The target is a STAS domain-containing protein from cyanobacteria, with this sequence: MNILLRPQRNLDIKGASLLQQKILNLMPIPEHSVWVIDLIEVNTIDHFGLTALVAIRKVARQHQCRLFLLNMKPSVRSMLEITELDLEFDEIDSLEYAFDAKIHLVLC

The binder is a nanobody, numbered sequentially along its chain and not by an antibody scheme, and it starts as: QVQLQESGGGLVQPGGSLRLSCAASGSISSINSMGWYRQPPGKQREWVATIYSNGRILYADSVKGRFAISRDNAKNTVYLQMNDLKPEDTAVYYCNADTPDRRSWGQGTQVTVSS

Predicted complex (target, then binder):
Amino acid sequence: MNILLRPQRNLDIKGASLLQQKILNLMPIPEHSVWVIDLIEVNTIDHFGLTALVAIRKVARQHQCRLFLLNMKPSVRSMLEITELDLEFDEIDSLEYAFDAKIHLVLC
Amino acid sequence: QVQLQESGGGLVQPGGSLRLSCAASGSISSINSMGWYRQPPGKQREWVATIYSNGRILYADSVKGRFAISRDNAKNTVYLQMNDLKPEDTAVYYCNADTPDRRSWGQGTQVTVSS
């Protein structure tokens, strides 16, 4: 099962909490699922958002799931680079060519 | 900890093929996936392909249909067969291995596609 999670606000304390809460409400997710966090609406991320991404990645790995980031804006990419997390997350260019299965869109 | 040793890079003409290898050693029982990444000159490292412990395989759009990832469990080695190579495939290719808490990287191997 492929899941697209689209946060509707910046990943600060509130945005991070909403994203994590939505993932908890989706559990259990089938093993070997692909999770995509679509950052198209995210202009900024702080340490609460970064901590949430790390925690989500760990949960995905525990379930043999793959986590990708999509539509990362330069400001968010810069924060990952400054905190040395840029190599800890995988980016994809587009959903259209990466997956051949249906994607469940989840607004956060 | 997981140690990764890459090999198989080199210089090849457009349309040619190369096969990369990545041997894993150390605490390999906890690995849930292995994969390949690449860093083109002056660009950020990008994901290429992943193979999971259950055999599921994922590819980036840019390489789908041209590259094939595979695994030899007896040797704890992952391969990347690269066919129909293009100049834009020129990069340092890195192997990685993921556990729930940790990502390990190989040293990288250079692939150059040039006339």

Let's get our bearings on the site. On the target, Arg66 and Phe68 lie in a strand, with Val34 and Asp90 also in strands and His32 in a loop. Arg61 and Leu87 sit in helices. The nanobody's CDR2 covers His32, Val34 and Arg66, its CDR3 reaches Arg61, and its framework joins in, with Tyr37 hydrogen bonding to the target's Arg66 and Asp90. All the structures and binding outcomes here are computed predictions, not experimental measurements. We compare each variant with the template, meaning the best design so far.

We begin in CDR3 with alanine in place of Pro100, and the variant ranks about level with the template. Proline rests against the target's Gln62, whereas alanine only grazes Lys58, Arg61 and Gln62. The binder's Gln44 also lets go of the target's Arg77. Neither contact seems to count for much, and we keep the starting design.

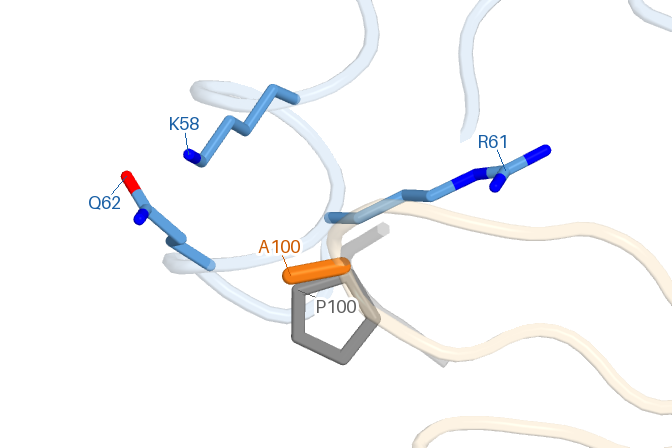
Alanine in place of Pro100 near the target's Lys58, Arg61 and Gln62, with the old side chain gray, the new one orange and target residues blue. In every panel, a dashed line is a polar contact in that particular model; some don't hold up in repeat predictions, and the text doesn't count them.

Phenylalanine in place of Tyr52, in CDR2, outperforms the template in silico by a wide margin. The only chemical difference is a hydroxyl group. Tyrosine lies against the target's Arg66, and phenylalanine lies against both Arg66 and His32. Nearby, the binder's Arg56 trades its packing on His32 for a hydrogen bond to the target's Asn2, while Gln44 again leaves Arg77. A plausible reading is that the bare ring settles more easily here, with no polar tip to accommodate. This variant becomes the template.

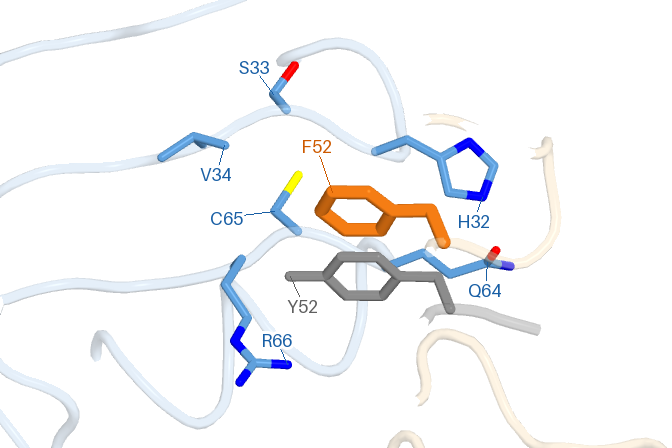
Phenylalanine in place of Tyr52, with the target's His32, Val34 and Arg66.

Next door, glutamine in place of Ser53 makes no appreciable difference to the ranking. Serine skims the target's His32 and Gln64, and the longer glutamine skims only His32, so the extra reach finds no partner. The binder's Arg103 also comes near the like-charged Arg57 of the target. Serine stays.

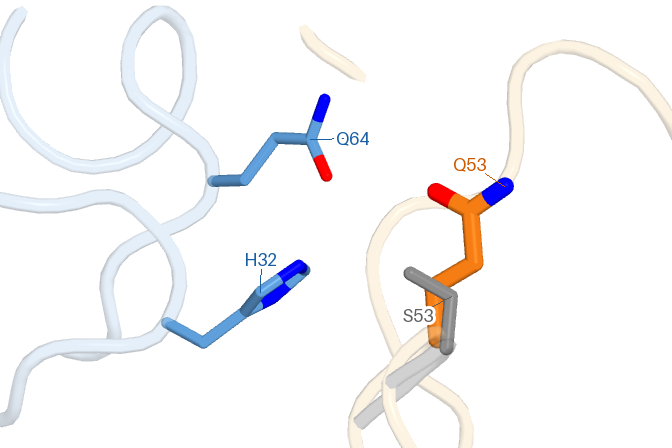
Glutamine in place of Ser53, beside the target's His32 and Gln64.

Now take tyrosine in place of Arg56, in CDR2, together with glutamine in place of Pro100. The pair is computed to be strongly unfavorable. Arginine hydrogen bonds to the target's Asn2 and the backbone of His32; tyrosine instead touches and hydrogen bonds to the target's Asp100, and the binder's Phe52 slips off His32. Glutamine engages the target's Gln62 and the backbone of Lys58, and CDR3 gains salt bridges to Lys58 and Arg61. Those gains evidently do not compensate. We may suspect the loosened hold around His32, but this variant cannot separate the two changes.

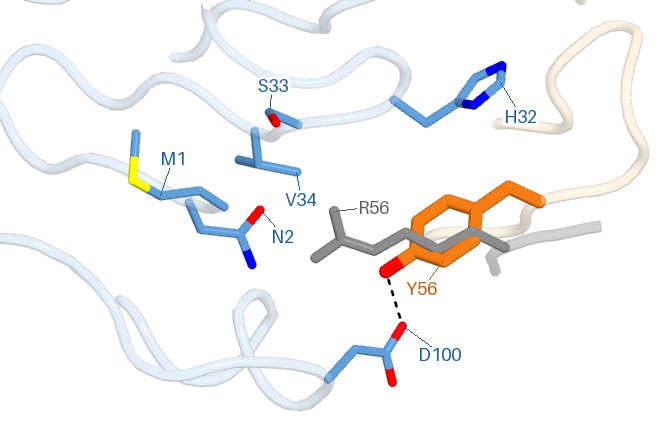
Tyrosine in place of Arg56, with the target's Asn2, His32 and Asp100.

With isoleucine in place of Leu58, in CDR2, and alanine in place of Pro100, the design ranks higher. Leucine touches the target's Val34, while isoleucine, branching closer to the backbone, touches Phe68 too. Alanine, like proline, hardly meets the target, though the backbones of the binder's Thr99 and Arg102 now hydrogen bond to the target's Arg61, and the binder's Asn96 bonds to Arg66. Since alanine alone was neutral earlier, better hydrophobic fit at 58 is the likelier explanation, but isoleucine has not been tested by itself. Both changes enter the template.

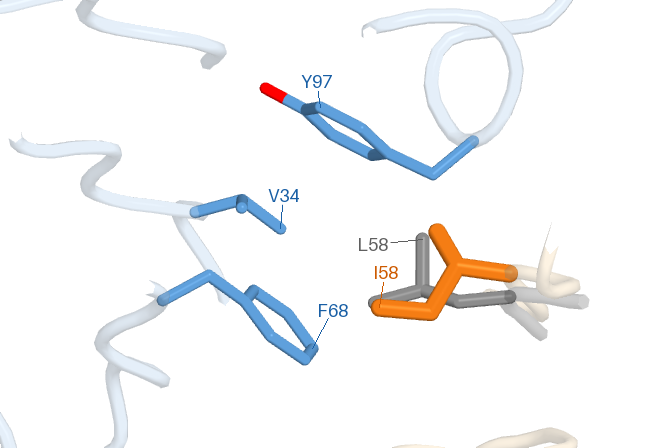
Isoleucine in place of Leu58, with the target's Val34, Phe68 and Tyr97.

Glutamate in place of Thr50, also in CDR2, underperforms in silico. Threonine sits against the target's Arg66, and glutamate keeps that contact and adds a salt bridge. But the binder's Ser33, Asn96 and Asp98 all lose their polar links to the same arginine. The new carboxylate may simply displace existing partners while paying to shed its water, so we stay with threonine.

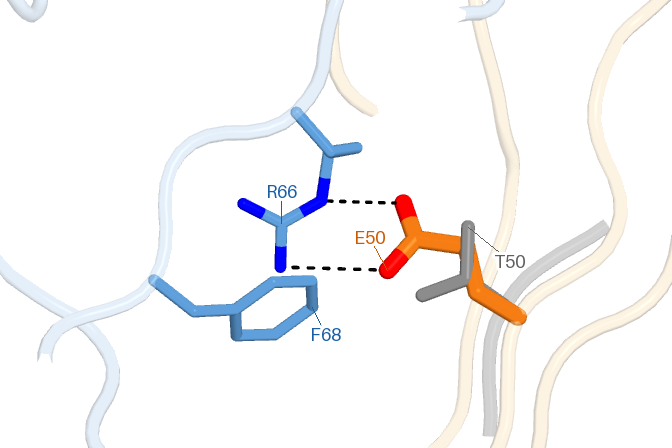
Glutamate in place of Thr50, near the target's Arg66 and Phe68.

With proline in place of Ser53 and tryptophan in place of Asp98, in CDR3, the design ranks much lower. Proline makes firmer contact with the target's His32 than serine does. Tryptophan lies against the target's Arg61 and Arg66, where aspartate formed salt bridges. The binder's Arg103 gains a bond to the target's Leu87 backbone, but Asn32, Ser33 and Phe52 lose their respective contacts with the target's Arg61, Arg66 and Val34. Removing an acid from between arginines could be costly, and so could constraining CDR2 with proline. We cannot apportion the blame.

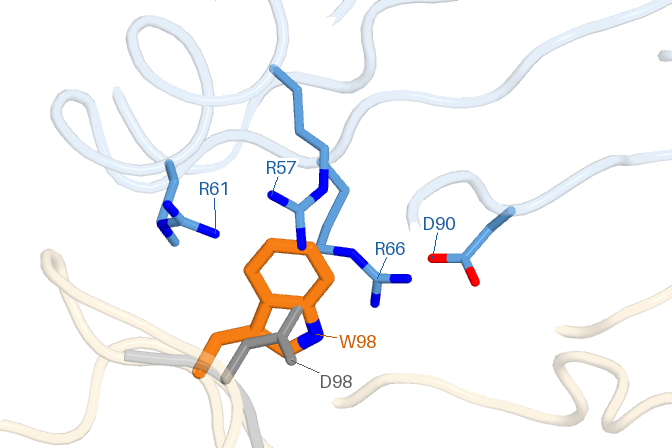
Tryptophan in place of Asp98, among the target's Arg57, Arg61, Arg66 and Asp90.

Glutamate in place of Asp98 is computed to be favorable. The charge is the same, carried one carbon farther out. Aspartate pairs with both Arg61 and Arg66 on the target, and glutamate with Arg61 alone. The binder's Ser33, Thr50 and Asn96 also give up contacts with Arg66, while Arg103 gains a hydrogen bond to the target's Leu87 backbone. The longer side chain may meet Arg61 with less strain, although the contacts alone would not predict an improvement. Glutamate is carried forward.

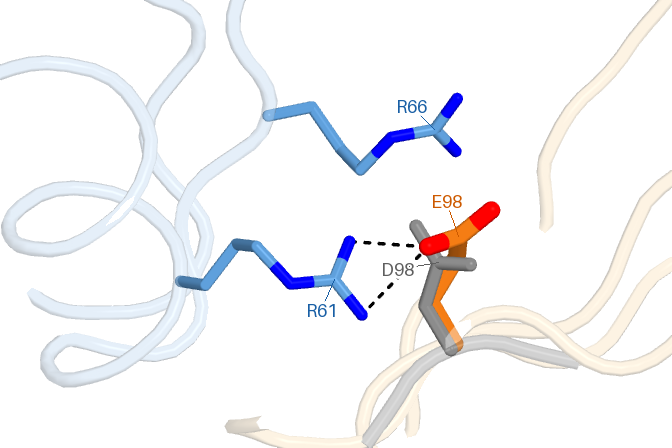
Glutamate in place of Asp98, with the target's Arg61 and Arg66.

Back in CDR2, phenylalanine in place of Ile58 ranks lower. In this template, isoleucine nestles against the target's Val34, Phe68 and Phe99. The aromatic ring keeps Val34 and Phe99 but misses Phe68, and new contacts from the binder's Ser33 and Glu98 to Arg66 do not make up for it. Leucine missed Phe68 as well, which suggests that shape matters more than hydrophobic bulk on this patch.

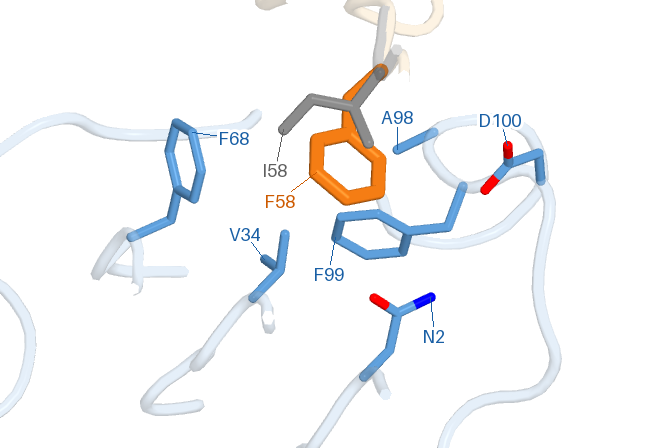
Phenylalanine in place of Ile58, with the target's Val34, Phe68 and Phe99.

Serine in place of Arg56, combined with serine in place of Ala100, underperforms badly in silico. By now the arginine hydrogen bonds to the target's Asn2 and the backbones of Met1 and His32, and forms a salt bridge with the target's Asp100. Serine at 56 holds on to nothing, and the binder's Phe52 loses the target's Val34. At binder position 100, the backbone bond to the target's Arg61 disappears. The larger loss of contacts is at 56, though either change could contribute.

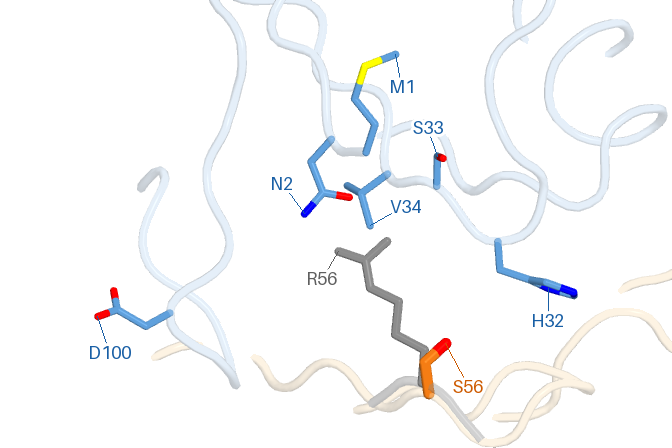
Serine in place of Arg56, with the target's Met1, Asn2, His32 and Asp100.

Aspartate in place of Ser33, in CDR1, along with aspartate in place of Tyr59, in CDR2, leaves the ranking essentially unchanged. Where serine only brushes the target's Arg66, aspartate forms a salt bridge. Position 59 bonds to the target's Ala98 backbone to backbone, which either residue can do, and the binder's Lys64 gains contact with Ala98. Unless the changes cancel, another charge at Arg66 buys little. The template stands.

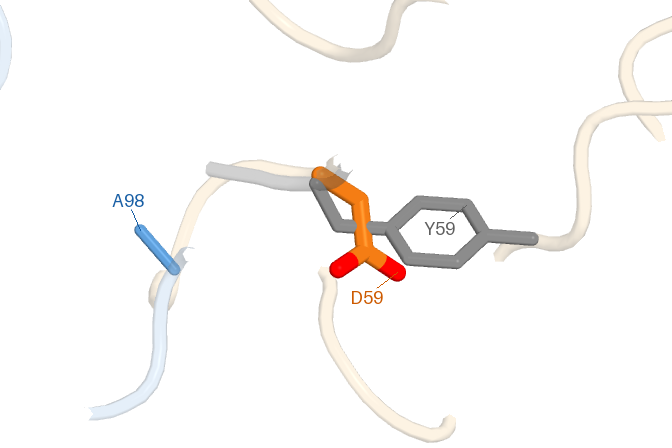
Aspartate in place of Tyr59, beside the target's Ala98.

Tyrosine in place of Phe52 restores the original residue and is computed to be unfavorable. Phenylalanine now touches the target's His32, Val34 and Arg66. Tyrosine gains a hydrogen bond to the target's Ser33 backbone but loses Val34, and the binder's Arg56 loses the target's Met1. So even with a partner, the hydroxyl appears to cost more in fit than it returns. We have seen this preference in both directions, and phenylalanine stays.

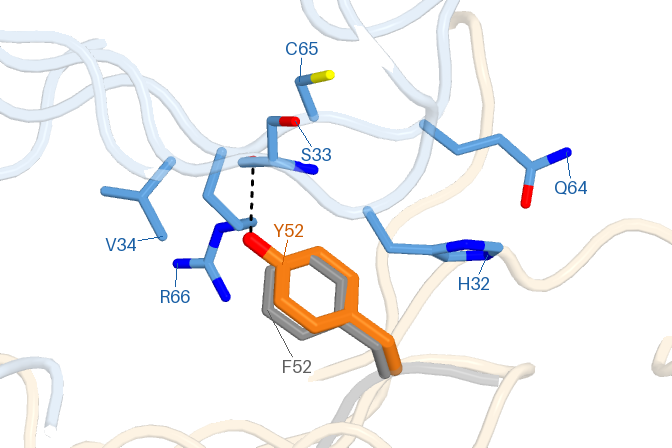
Tyrosine in place of Phe52, with the target's His32, Ser33, Val34 and Arg66.

Glutamine in place of Ser53, tried on the current template, again ranks about the same. As before, it only grazes the target's His32 and gives up serine's faint contact with Gln64.

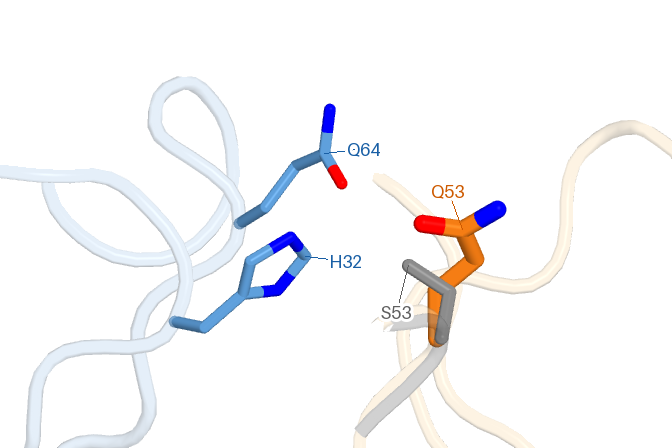
Glutamine in place of Ser53, near the target's His32 and Gln64.

Threonine in place of Ser53 is likewise computed to be neutral. Both residues just reach the target's His32 and Gln64, so the added methyl seems to have little to press against. We keep serine.

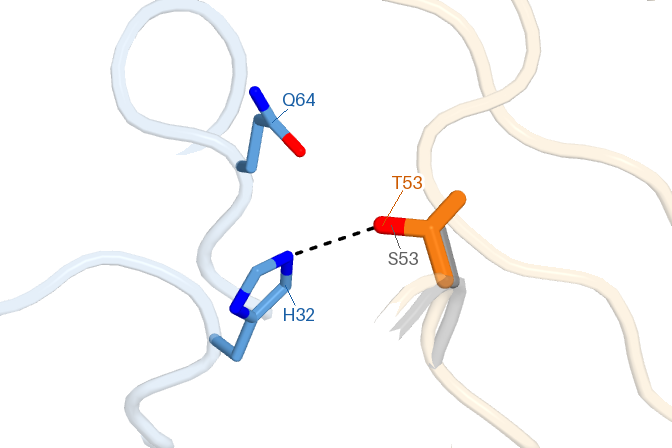
Threonine in place of Ser53, near the target's His32 and Gln64.

Histidine in place of Arg56 ranks far lower. The bonds to the target's Met1, Asn2 and His32 vanish along with the salt bridge to Asp100, leaving only a glancing touch on His32. This time the change stands alone, so we can attribute the drop to position 56. Arginine's length, charge and spread of hydrogen bond donors probably let it tie these groups together in a way that histidine, serine and tyrosine cannot.

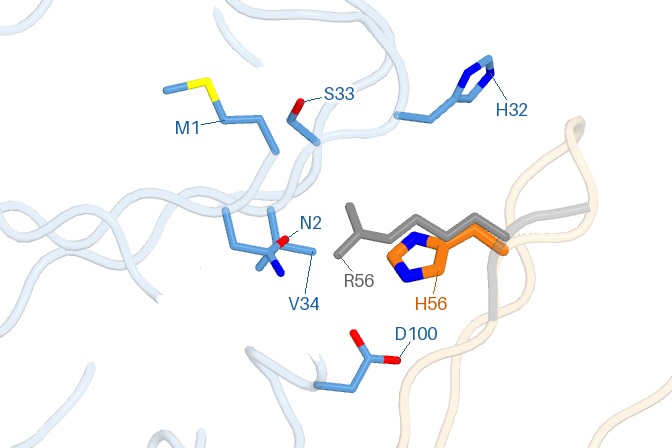
Histidine in place of Arg56, with the target's Met1, Asn2, His32 and Asp100.

In CDR3, tyrosine in place of Thr99 performs on a par with the template in silico. Both residues bond to the target's Arg61 through their own backbone, which may be why the side chain matters so little. A new hydrogen bond from the binder's Ser53 to the target's Gln64 brings no clear benefit, and threonine remains.

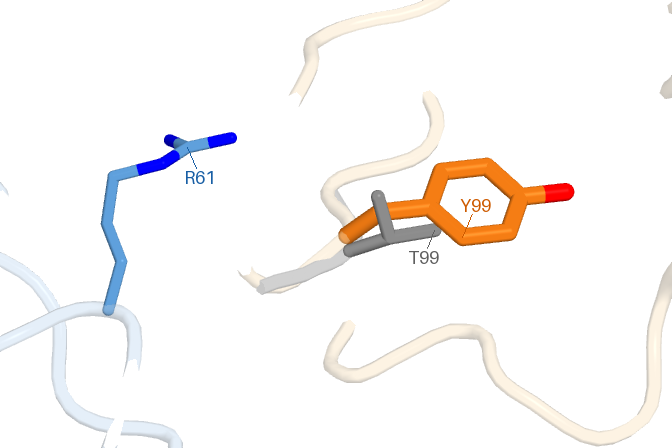
Tyrosine in place of Thr99, beside the target's Arg61.

Putting tryptophan in place of both Thr50 and the CDR3 residue Arg103 is computed to be highly unfavorable. At 50, a hydrogen bond to the target's Arg66 gives way to packing. Arg103 sits close to the target's Arg57, Arg61 and Arg66, a likely source of repulsion, but it also pairs with Asp90 and bonds to the Leu87 backbone. Tryptophan removes repulsion and attraction alike, making only faint contact. A few contacts appear elsewhere, while the binder's Asn32, Phe52 and Arg56 each lose some of their hold. The bulky rings may unseat the nanobody, though we cannot tell which matters more.

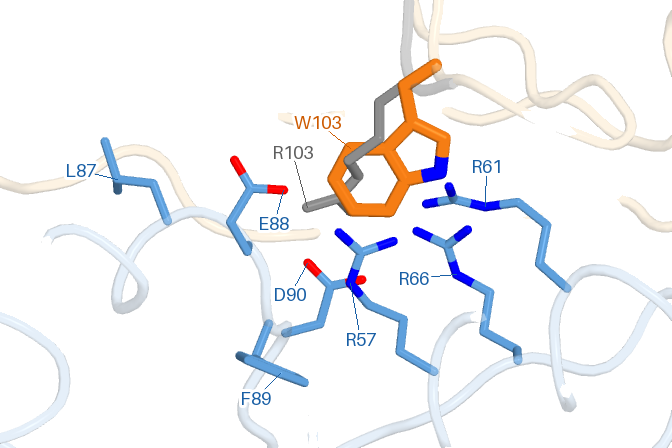
Tryptophan in place of Arg103, with the target's Arg57, Arg61, Arg66, Leu87 and Asp90.

Threonine in place of Asn32, in CDR1, with leucine in place of Asn54, in CDR2, underperforms in silico. Threonine still touches the target's Gln64 but lacks asparagine's hydrogen bond to the Arg61 backbone. Leucine rests on the target's His32 just as asparagine does, and the binder's Glu98 gains contact with Arg66. The missing bond is one possible cause, and a hydrophobic side chain in a polar spot is another. Both asparagines stay.

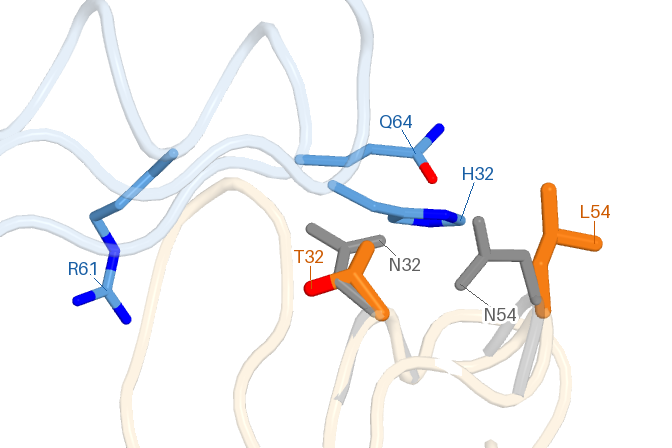
Threonine in place of Asn32 and leucine in place of Asn54, with the target's His32, Arg61 and Gln64.

Proline in place of Ala100, together with alanine in place of Arg102, ranks no higher or lower to speak of. Both CDR3 positions keep their backbone hydrogen bonds to the target's Arg61. This part of the loop seems to work through its main chain, and the template is unchanged.

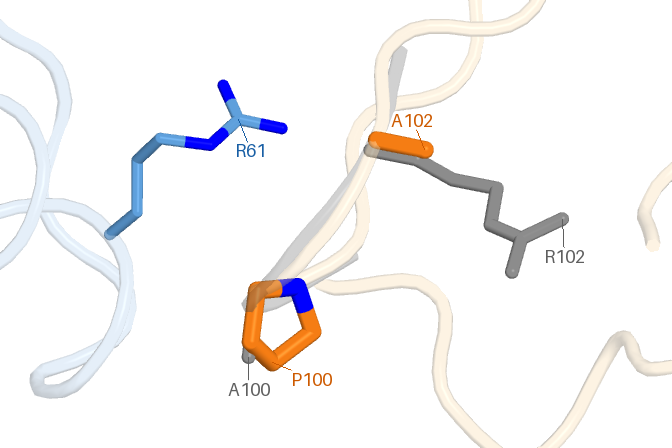
Proline in place of Ala100 and alanine in place of Arg102, beside the target's Arg61.

The best design, then, carries Phe52, Ile58, Glu98 and Ala100. It ranks far above the start, and its interface is predicted with confidence. Its sequence is: QVQLQESGGGLVQPGGSLRLSCAASGSISSINSMGWYRQPPGKQREWVATIFSNGRIIYADSVKGRFAISRDNAKNTVYLQMNDLKPEDTAVYYCNAETADRRSWGQGTQVTVSS

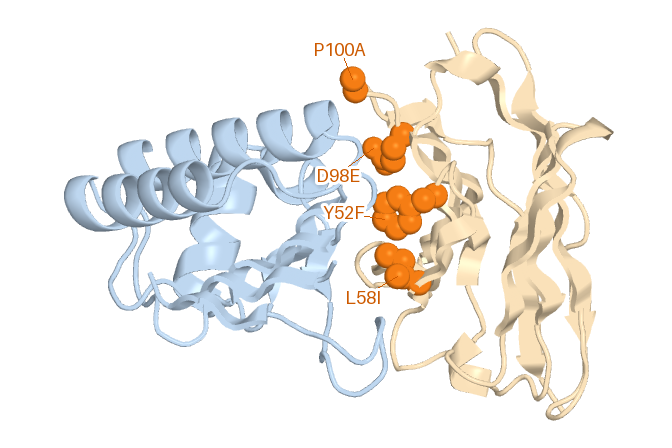
The final complex, with the target pale blue, the binder pale orange and the side chains that differ from the start as orange spheres.

So what does this target want from a binder? The predictions favor a closely fitting CDR2: phenylalanine at 52 against the target's His32, Val34 and Arg66, isoleucine at 58 on Val34, Phe68 and Phe99, and arginine at 56 reaching Met1, Asn2, His32 and Asp100. In CDR3 they favor glutamate at 98, paired with the target's Arg61. They also support keeping the binder's Thr50 and, less certainly because these changed only in pairs, Asn32, Asn54 and Arg103. Framework residues such as Tyr37, Trp47, Asp61 and Lys64 complete the modelled interface but were never varied.

Binder positions 53, 59, 99, 100 and 102 look more forgiving, since they touch lightly or through the backbone. The predictions argue against replacing Arg56, adding a hydroxyl at 52, or putting an aromatic ring at 58, and the variants with tryptophan near the target's arginines also rank poorly. Extra acids aimed at Arg66 bring no predicted gain. What the predictions favor here are small adjustments of shape and reach that preserve each side chain's basic chemistry.